# Designing a minibinder for an SRPBCC domain-containing protein

The target is an SRPBCC domain-containing protein from Ignavibacteria.

Target sequence: MKITKPHRISRTYKQKIKAKPSLVFPLLCPNREVDWVNGWLPEEIISNSGLAELDCVFTTTNDKGKAFWIVTKYEPENFMLEIAKIVPDYYLSNIRISINDNQDNGSDLSVTYQLTSLSKNGNKKVDEFTEEYYKDFMEAWERELNYFLITGHKKEDK

Starting binder: SEEIEEELKGLSPEEKEQFLEAYRQEIMDERFGLKQQLRQLQNSDSDDPEEVRREKRELKREIRETAAEQEEVMEMIMEVQEEMQ

All structures and binding changes here are computed rather than measured, and reflect how a structure prediction model judges each mutant's interface.

## Contacts along the binder's second and third helices

Should we worry that Q70V might wreck binding? Yes, binding is predicted to worsen greatly. Q70, on the binder's third helix, hydrogen-bonds to the backbone of target F148 and L149. Valine's short, nonpolar side chain cannot make those bonds, which may explain the loss, though the mutant cannot be placed reliably on the target.

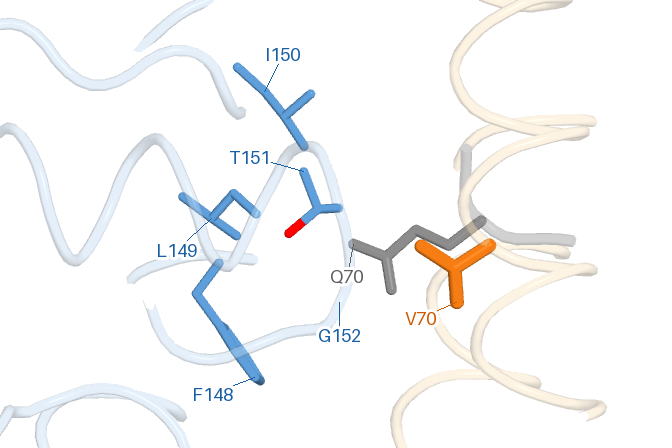
Q70V beside target F148 and L149, with the old side chain gray, the new one orange and target residues blue. Dashes in these pictures mark polar contacts in a single prediction; the text follows the consensus of the predictions, so the two can differ.

Does F32H give the target a stronger partner than the starting design? No, a weaker one is predicted. On the second helix, F32 rests against target N31, R32 and L51. Histidine adds a hydrogen bond to target D35 but leaves L51. Binder K35 also loses its salt bridge to D35, and binder R39 its bond to N31, so the new bond seems a poor trade.

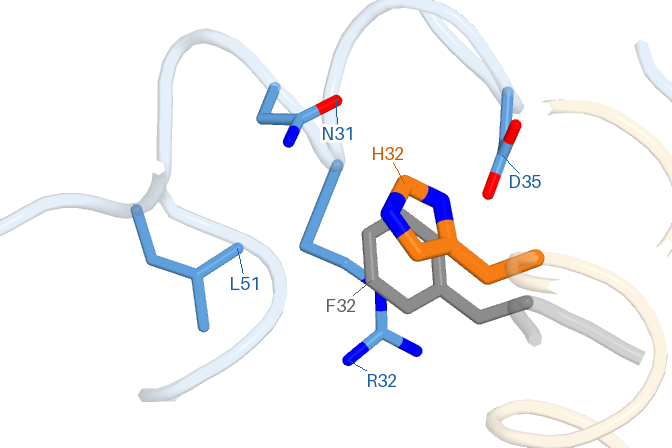
F32H with target N31, R32, D35 and L51.

Is M74Q an upgrade? No, it is a large predicted downgrade. M74, on the third helix, lies against target I150, whereas the more polar glutamine only grazes L149 and I150. Binder R24 and R39 lose their hydrogen bonds to the target too, suggesting that this hydrophobic contact helps seat the wider interface.

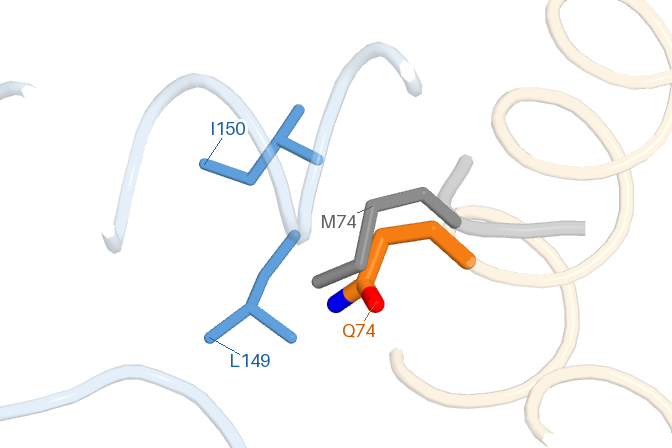
M74Q near target L149 and I150.

Might the E17D mutant be expected to bind more poorly? No, it is expected to bind better. On the second helix, E17 touches and hydrogen-bonds to target N105. Aspartate keeps the charge with less reach and just brushes target K20, while binder Q81 comes to rest against N105. That rearrangement may account for the gain. This mutant becomes the template, the design on which further replacements are made.

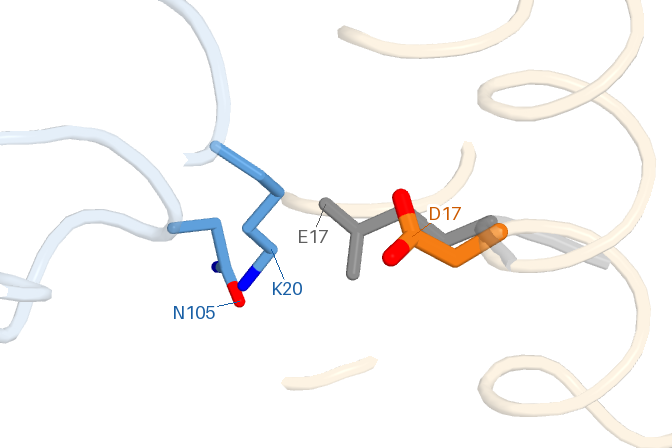
E17D with target K20 and N105.

## The third helix beside target T151 and N105

Is there reason to fear that E71L spoils binding? No, it seems to leave predicted binding alone. Binder E71 touches target T151, and leucine touches both T151 and I150. The added hydrophobic contact brings no evident benefit, so the template keeps E71.

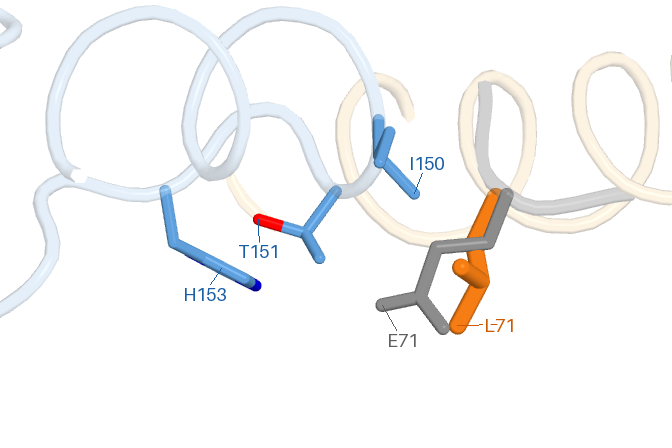
E71L beside target I150, T151 and H153.

Would Q81L make a stronger partner than the template? No, it is modelled as a weaker one. Both side chains lie against target N105, whose amide may suit a polar neighbor better. Farther away, the template's hydrogen bond from binder Q36 to target N31 disappears, so the cause need not be local.

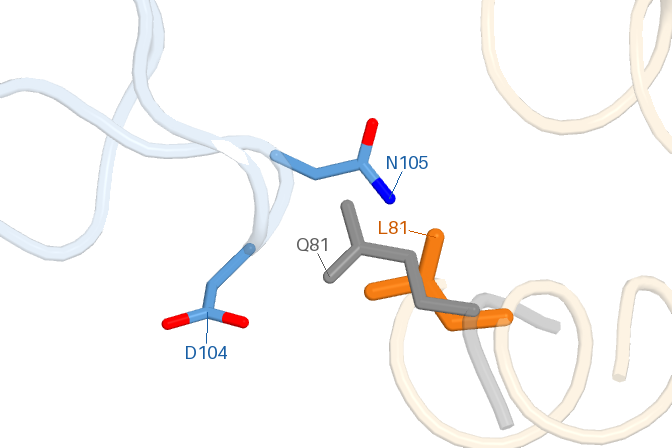
Q81L near target D104 and N105.

## Around target N31 and R32

Is D29E an upgrade? No, the prediction is a steep downgrade. D29, on the second helix, hardly reaches target R32, while the longer glutamate forms a salt bridge with it. Binder Q36 loses its bond to target N31, but these contacts do not readily explain so large a drop.

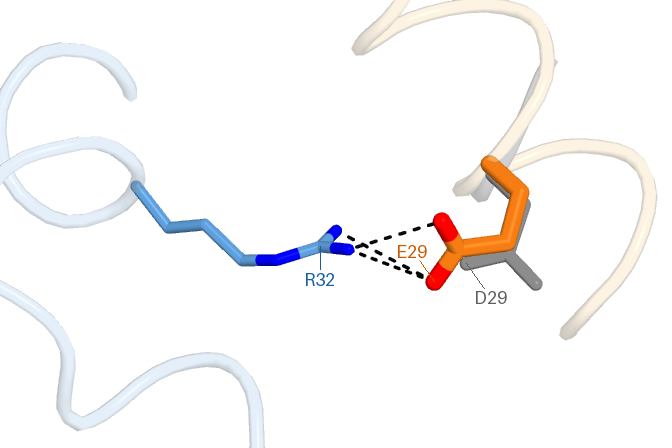
D29E beside target R32.

Might Q36Y be expected to weaken binding? Yes, poorer binding is expected. Q36, also on the second helix, hydrogen-bonds to target N31, whereas tyrosine finds no lasting contact. Its bulky ring probably cannot present a bonding group where the flexible glutamine does.

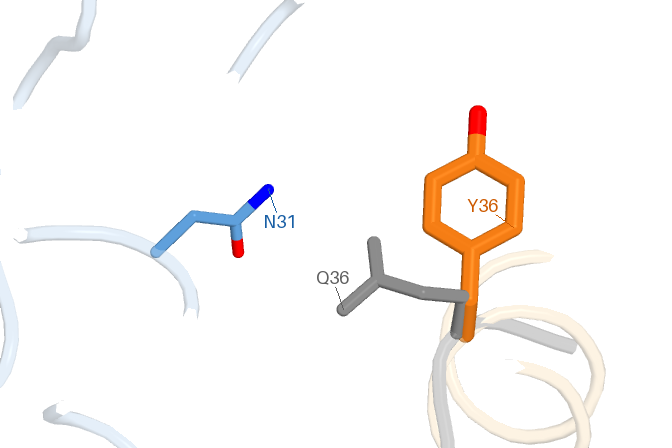
Q36Y beside target N31.

## Around target F148 to H153 and nearby D35

Should we be concerned that Q70H harms binding? Yes, binding is predicted to worsen. The binder's hydrogen bonds shift from the backbone of target F148 and L149 to that of L149 and I150, and the ring meets T151 and G152. Meanwhile binder E71 leaves T151, and binder R39 loses its bond to target N31. Being able to bond to this backbone is apparently not sufficient.

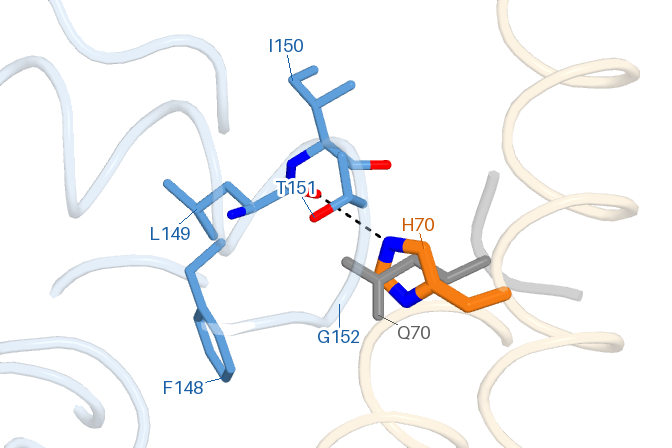
Q70H with target F148 through G152.

Does K35L offer the target a stronger partner than the template? No, a far weaker one is predicted. K35, on the binder's second helix, lies against target D35 and forms a salt bridge with it. Leucine would put a greasy group beside that charge, a plausible penalty, although the mutant yields no dependable bound structure to inspect.

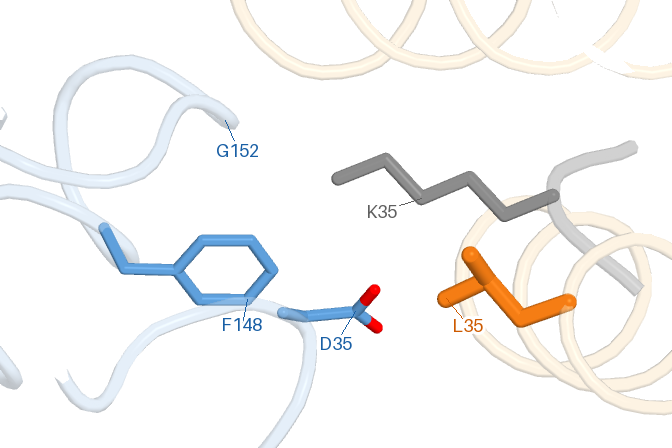
K35L with target D35, F148 and G152.

Is R31L an upgrade? No, more of a predicted sidegrade. Binder R31 touches target G152 and hydrogen-bonds to its backbone, while leucine keeps only the touch. Binder K35 takes over that bond and gives up its salt bridge, binder R39 moves from target N31 to V34, and binder M28 leaves target F148. Gains and losses appear to cancel, and R31 stays.

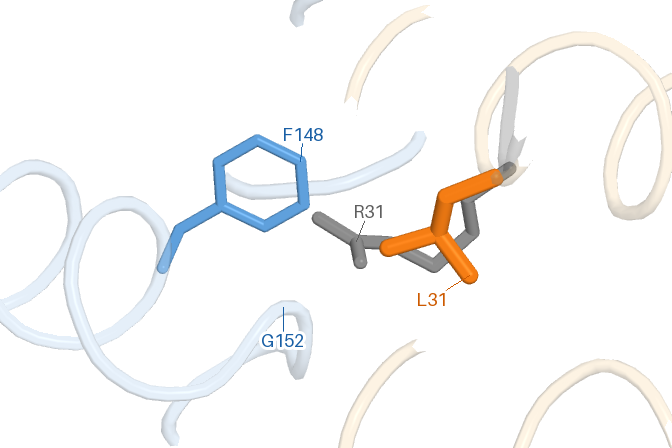
R31L near target F148 and G152.

Might the M28I mutant bind more poorly? No, it is predicted to bind better. From the second helix, M28 reaches a hydrophobic patch of target L23, L27, F148 and L149. Isoleucine touches only L23 and F148, and binder R39 loses its bond to target N31. The contacts do not explain the gain, though a stiffer side chain may sacrifice less freedom on binding. M28I joins E17D in the template.

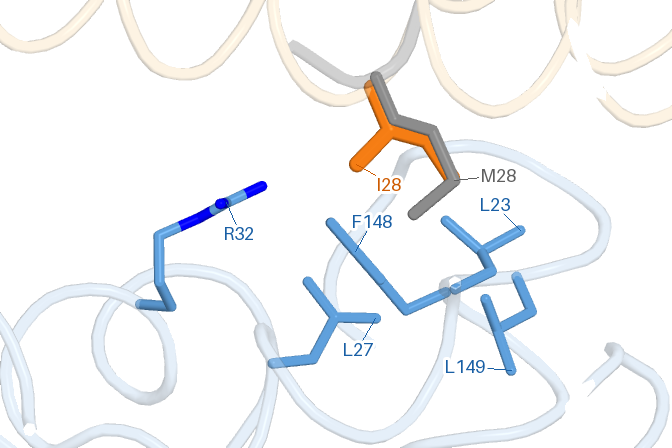
M28I among target L23, L27, F148 and L149.

Should we worry that K35S might wreck binding? No, predicted binding holds about level. Serine scarcely reaches target D35, so the lysine's salt bridge is lost. However, binder R39 now pairs with D35, and binder A67 meets target G152. A small polar residue may permit compensation that leucine does not, although those two mutants come from different templates. The template retains K35.

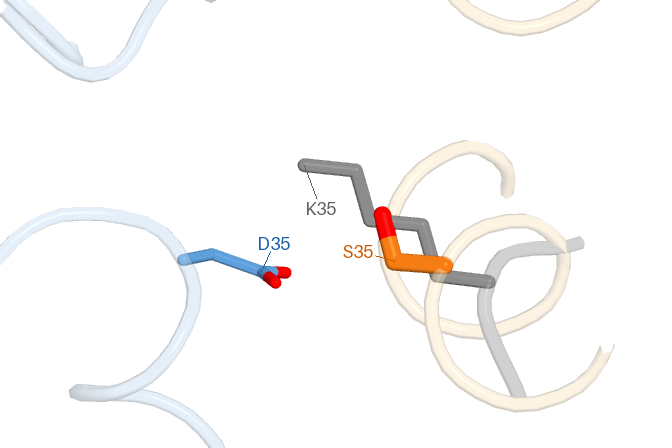
K35S beside target D35.

Would E71R give the target a stronger partner? No, an equivalent one is predicted. Arginine touches target T151 as glutamate does, and binder A67 gains contact with target G152. Since leucine is also tolerated, charge seems to matter little here. E71 stays.

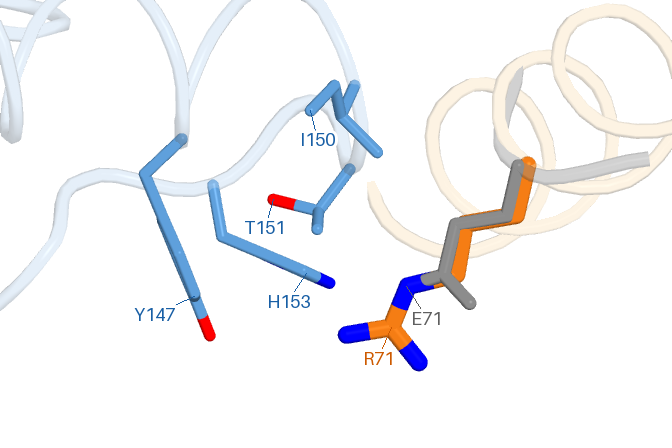
E71R with target Y147, I150, T151 and H153.

## The early second helix and target L149

Is Q18E an upgrade? No, it is modelled as a sidegrade and is not kept. Neither glutamine nor glutamate at this binder position stays in contact with the target, so the added charge probably has little to act on.

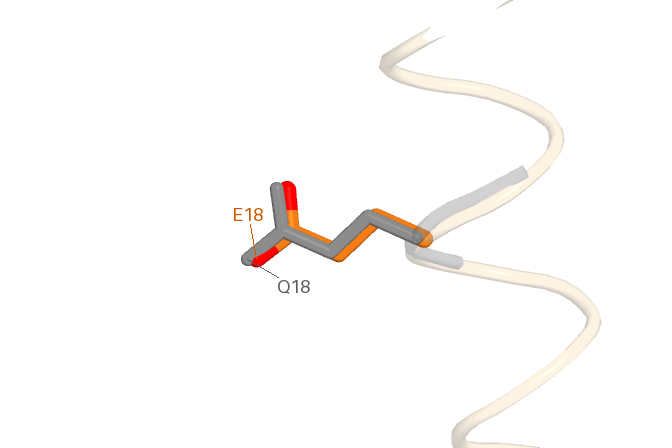
Q18E, with no target residue close enough to draw.

Might R24W be expected to bind the target more poorly? Yes, weaker binding is expected. Binder R24 touches target A19 and L23 and hydrogen-bonds to the backbone of K18 and L149. Tryptophan loses the K18 bond but keeps the rest and adds packing against L149, while binder E21 gains a salt bridge to target K20. Arginine's ability to span both backbone sites seems worth more than these additions.

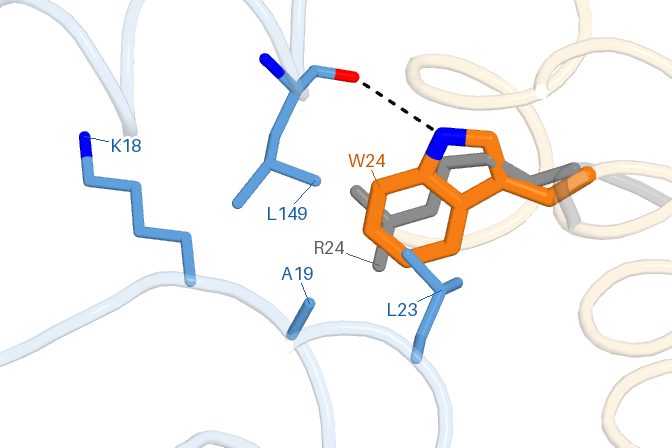
R24W among target K18, A19, L23 and L149.

Is there cause to fear that A22D damages binding? No, the prediction hardly moves. Binder A22 has no persistent contact with the target, and neither does aspartate, which probably explains the indifference. The template keeps alanine.

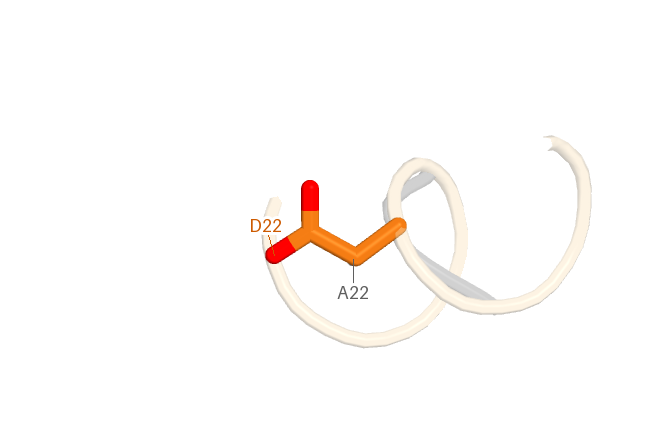
A22D, with no target residue near enough to show.

Does Q70Y make a stronger partner than the template? No, a comparable one is predicted, and Q70 stays. Tyrosine keeps the backbone bond to target L149, loses the one to F148, and lies against L149, T151 and G152. Binder R31 gains a hydrogen bond to target H153, while binder R31, A67 and E71 lose packing contacts. The ring's broad surface may offset the losses, though histidine's similar contacts did not on the earlier template.

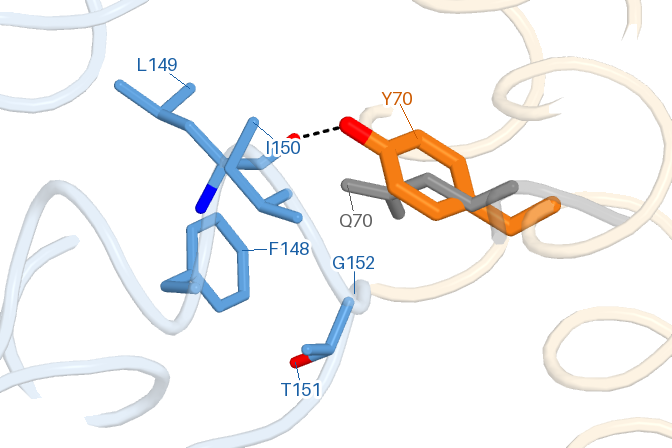
Q70Y with target F148 through G152.

## The whole interface

The best design carries E17D and M28I. It is predicted to bind far better than the starting design, and its interface is modelled with confidence.

Final binder: SEEIEEELKGLSPEEKDQFLEAYRQEIIDERFGLKQQLRQLQNSDSDDPEEVRREKRELKREIRETAAEQEEVMEMIMEVQEEMQ

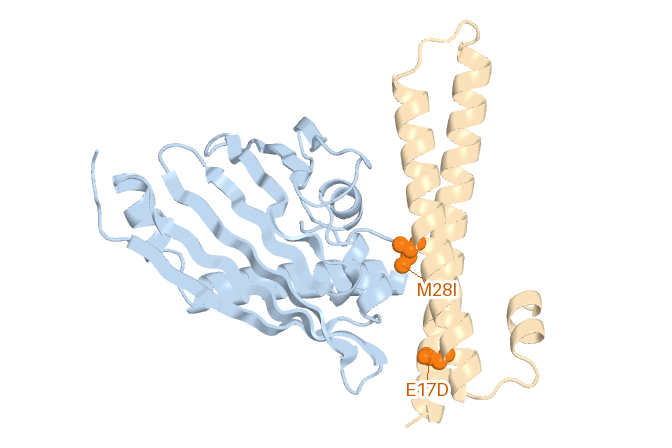
The final complex, with the target pale blue, the binder pale orange and the E17D and M28I side chains as orange spheres.

The predictions favor hydrophobic contacts ringed by polar ones. On the binder, that means isoleucine at 28 against target L23 and F148, phenylalanine at 32 against target N31, R32 and L51, and methionine at 74 against target I150. Arginine at 24 and glutamine at 70 supply hydrogen bonds to the target's backbone, with tyrosine an acceptable alternative at 70.

Aspartate is favored over glutamate at binder positions 17 and 29, which in the final model form salt bridges with target K20 and R32. Glutamine suits binder positions 36 and 81, and target D35 can pair with binder K35 or R39. Binder positions 18, 22, 31 and 71 tolerate the replacements tried.

The predictions argue most strongly against binder replacements Q70V, M74Q, K35L and D29E, and also against F32H, Q70H, R24W, Q36Y and Q81L. Several of these add a contact while others vanish elsewhere, so the favored designs are those whose interface works as a whole, rather than those with the most contacts at one position.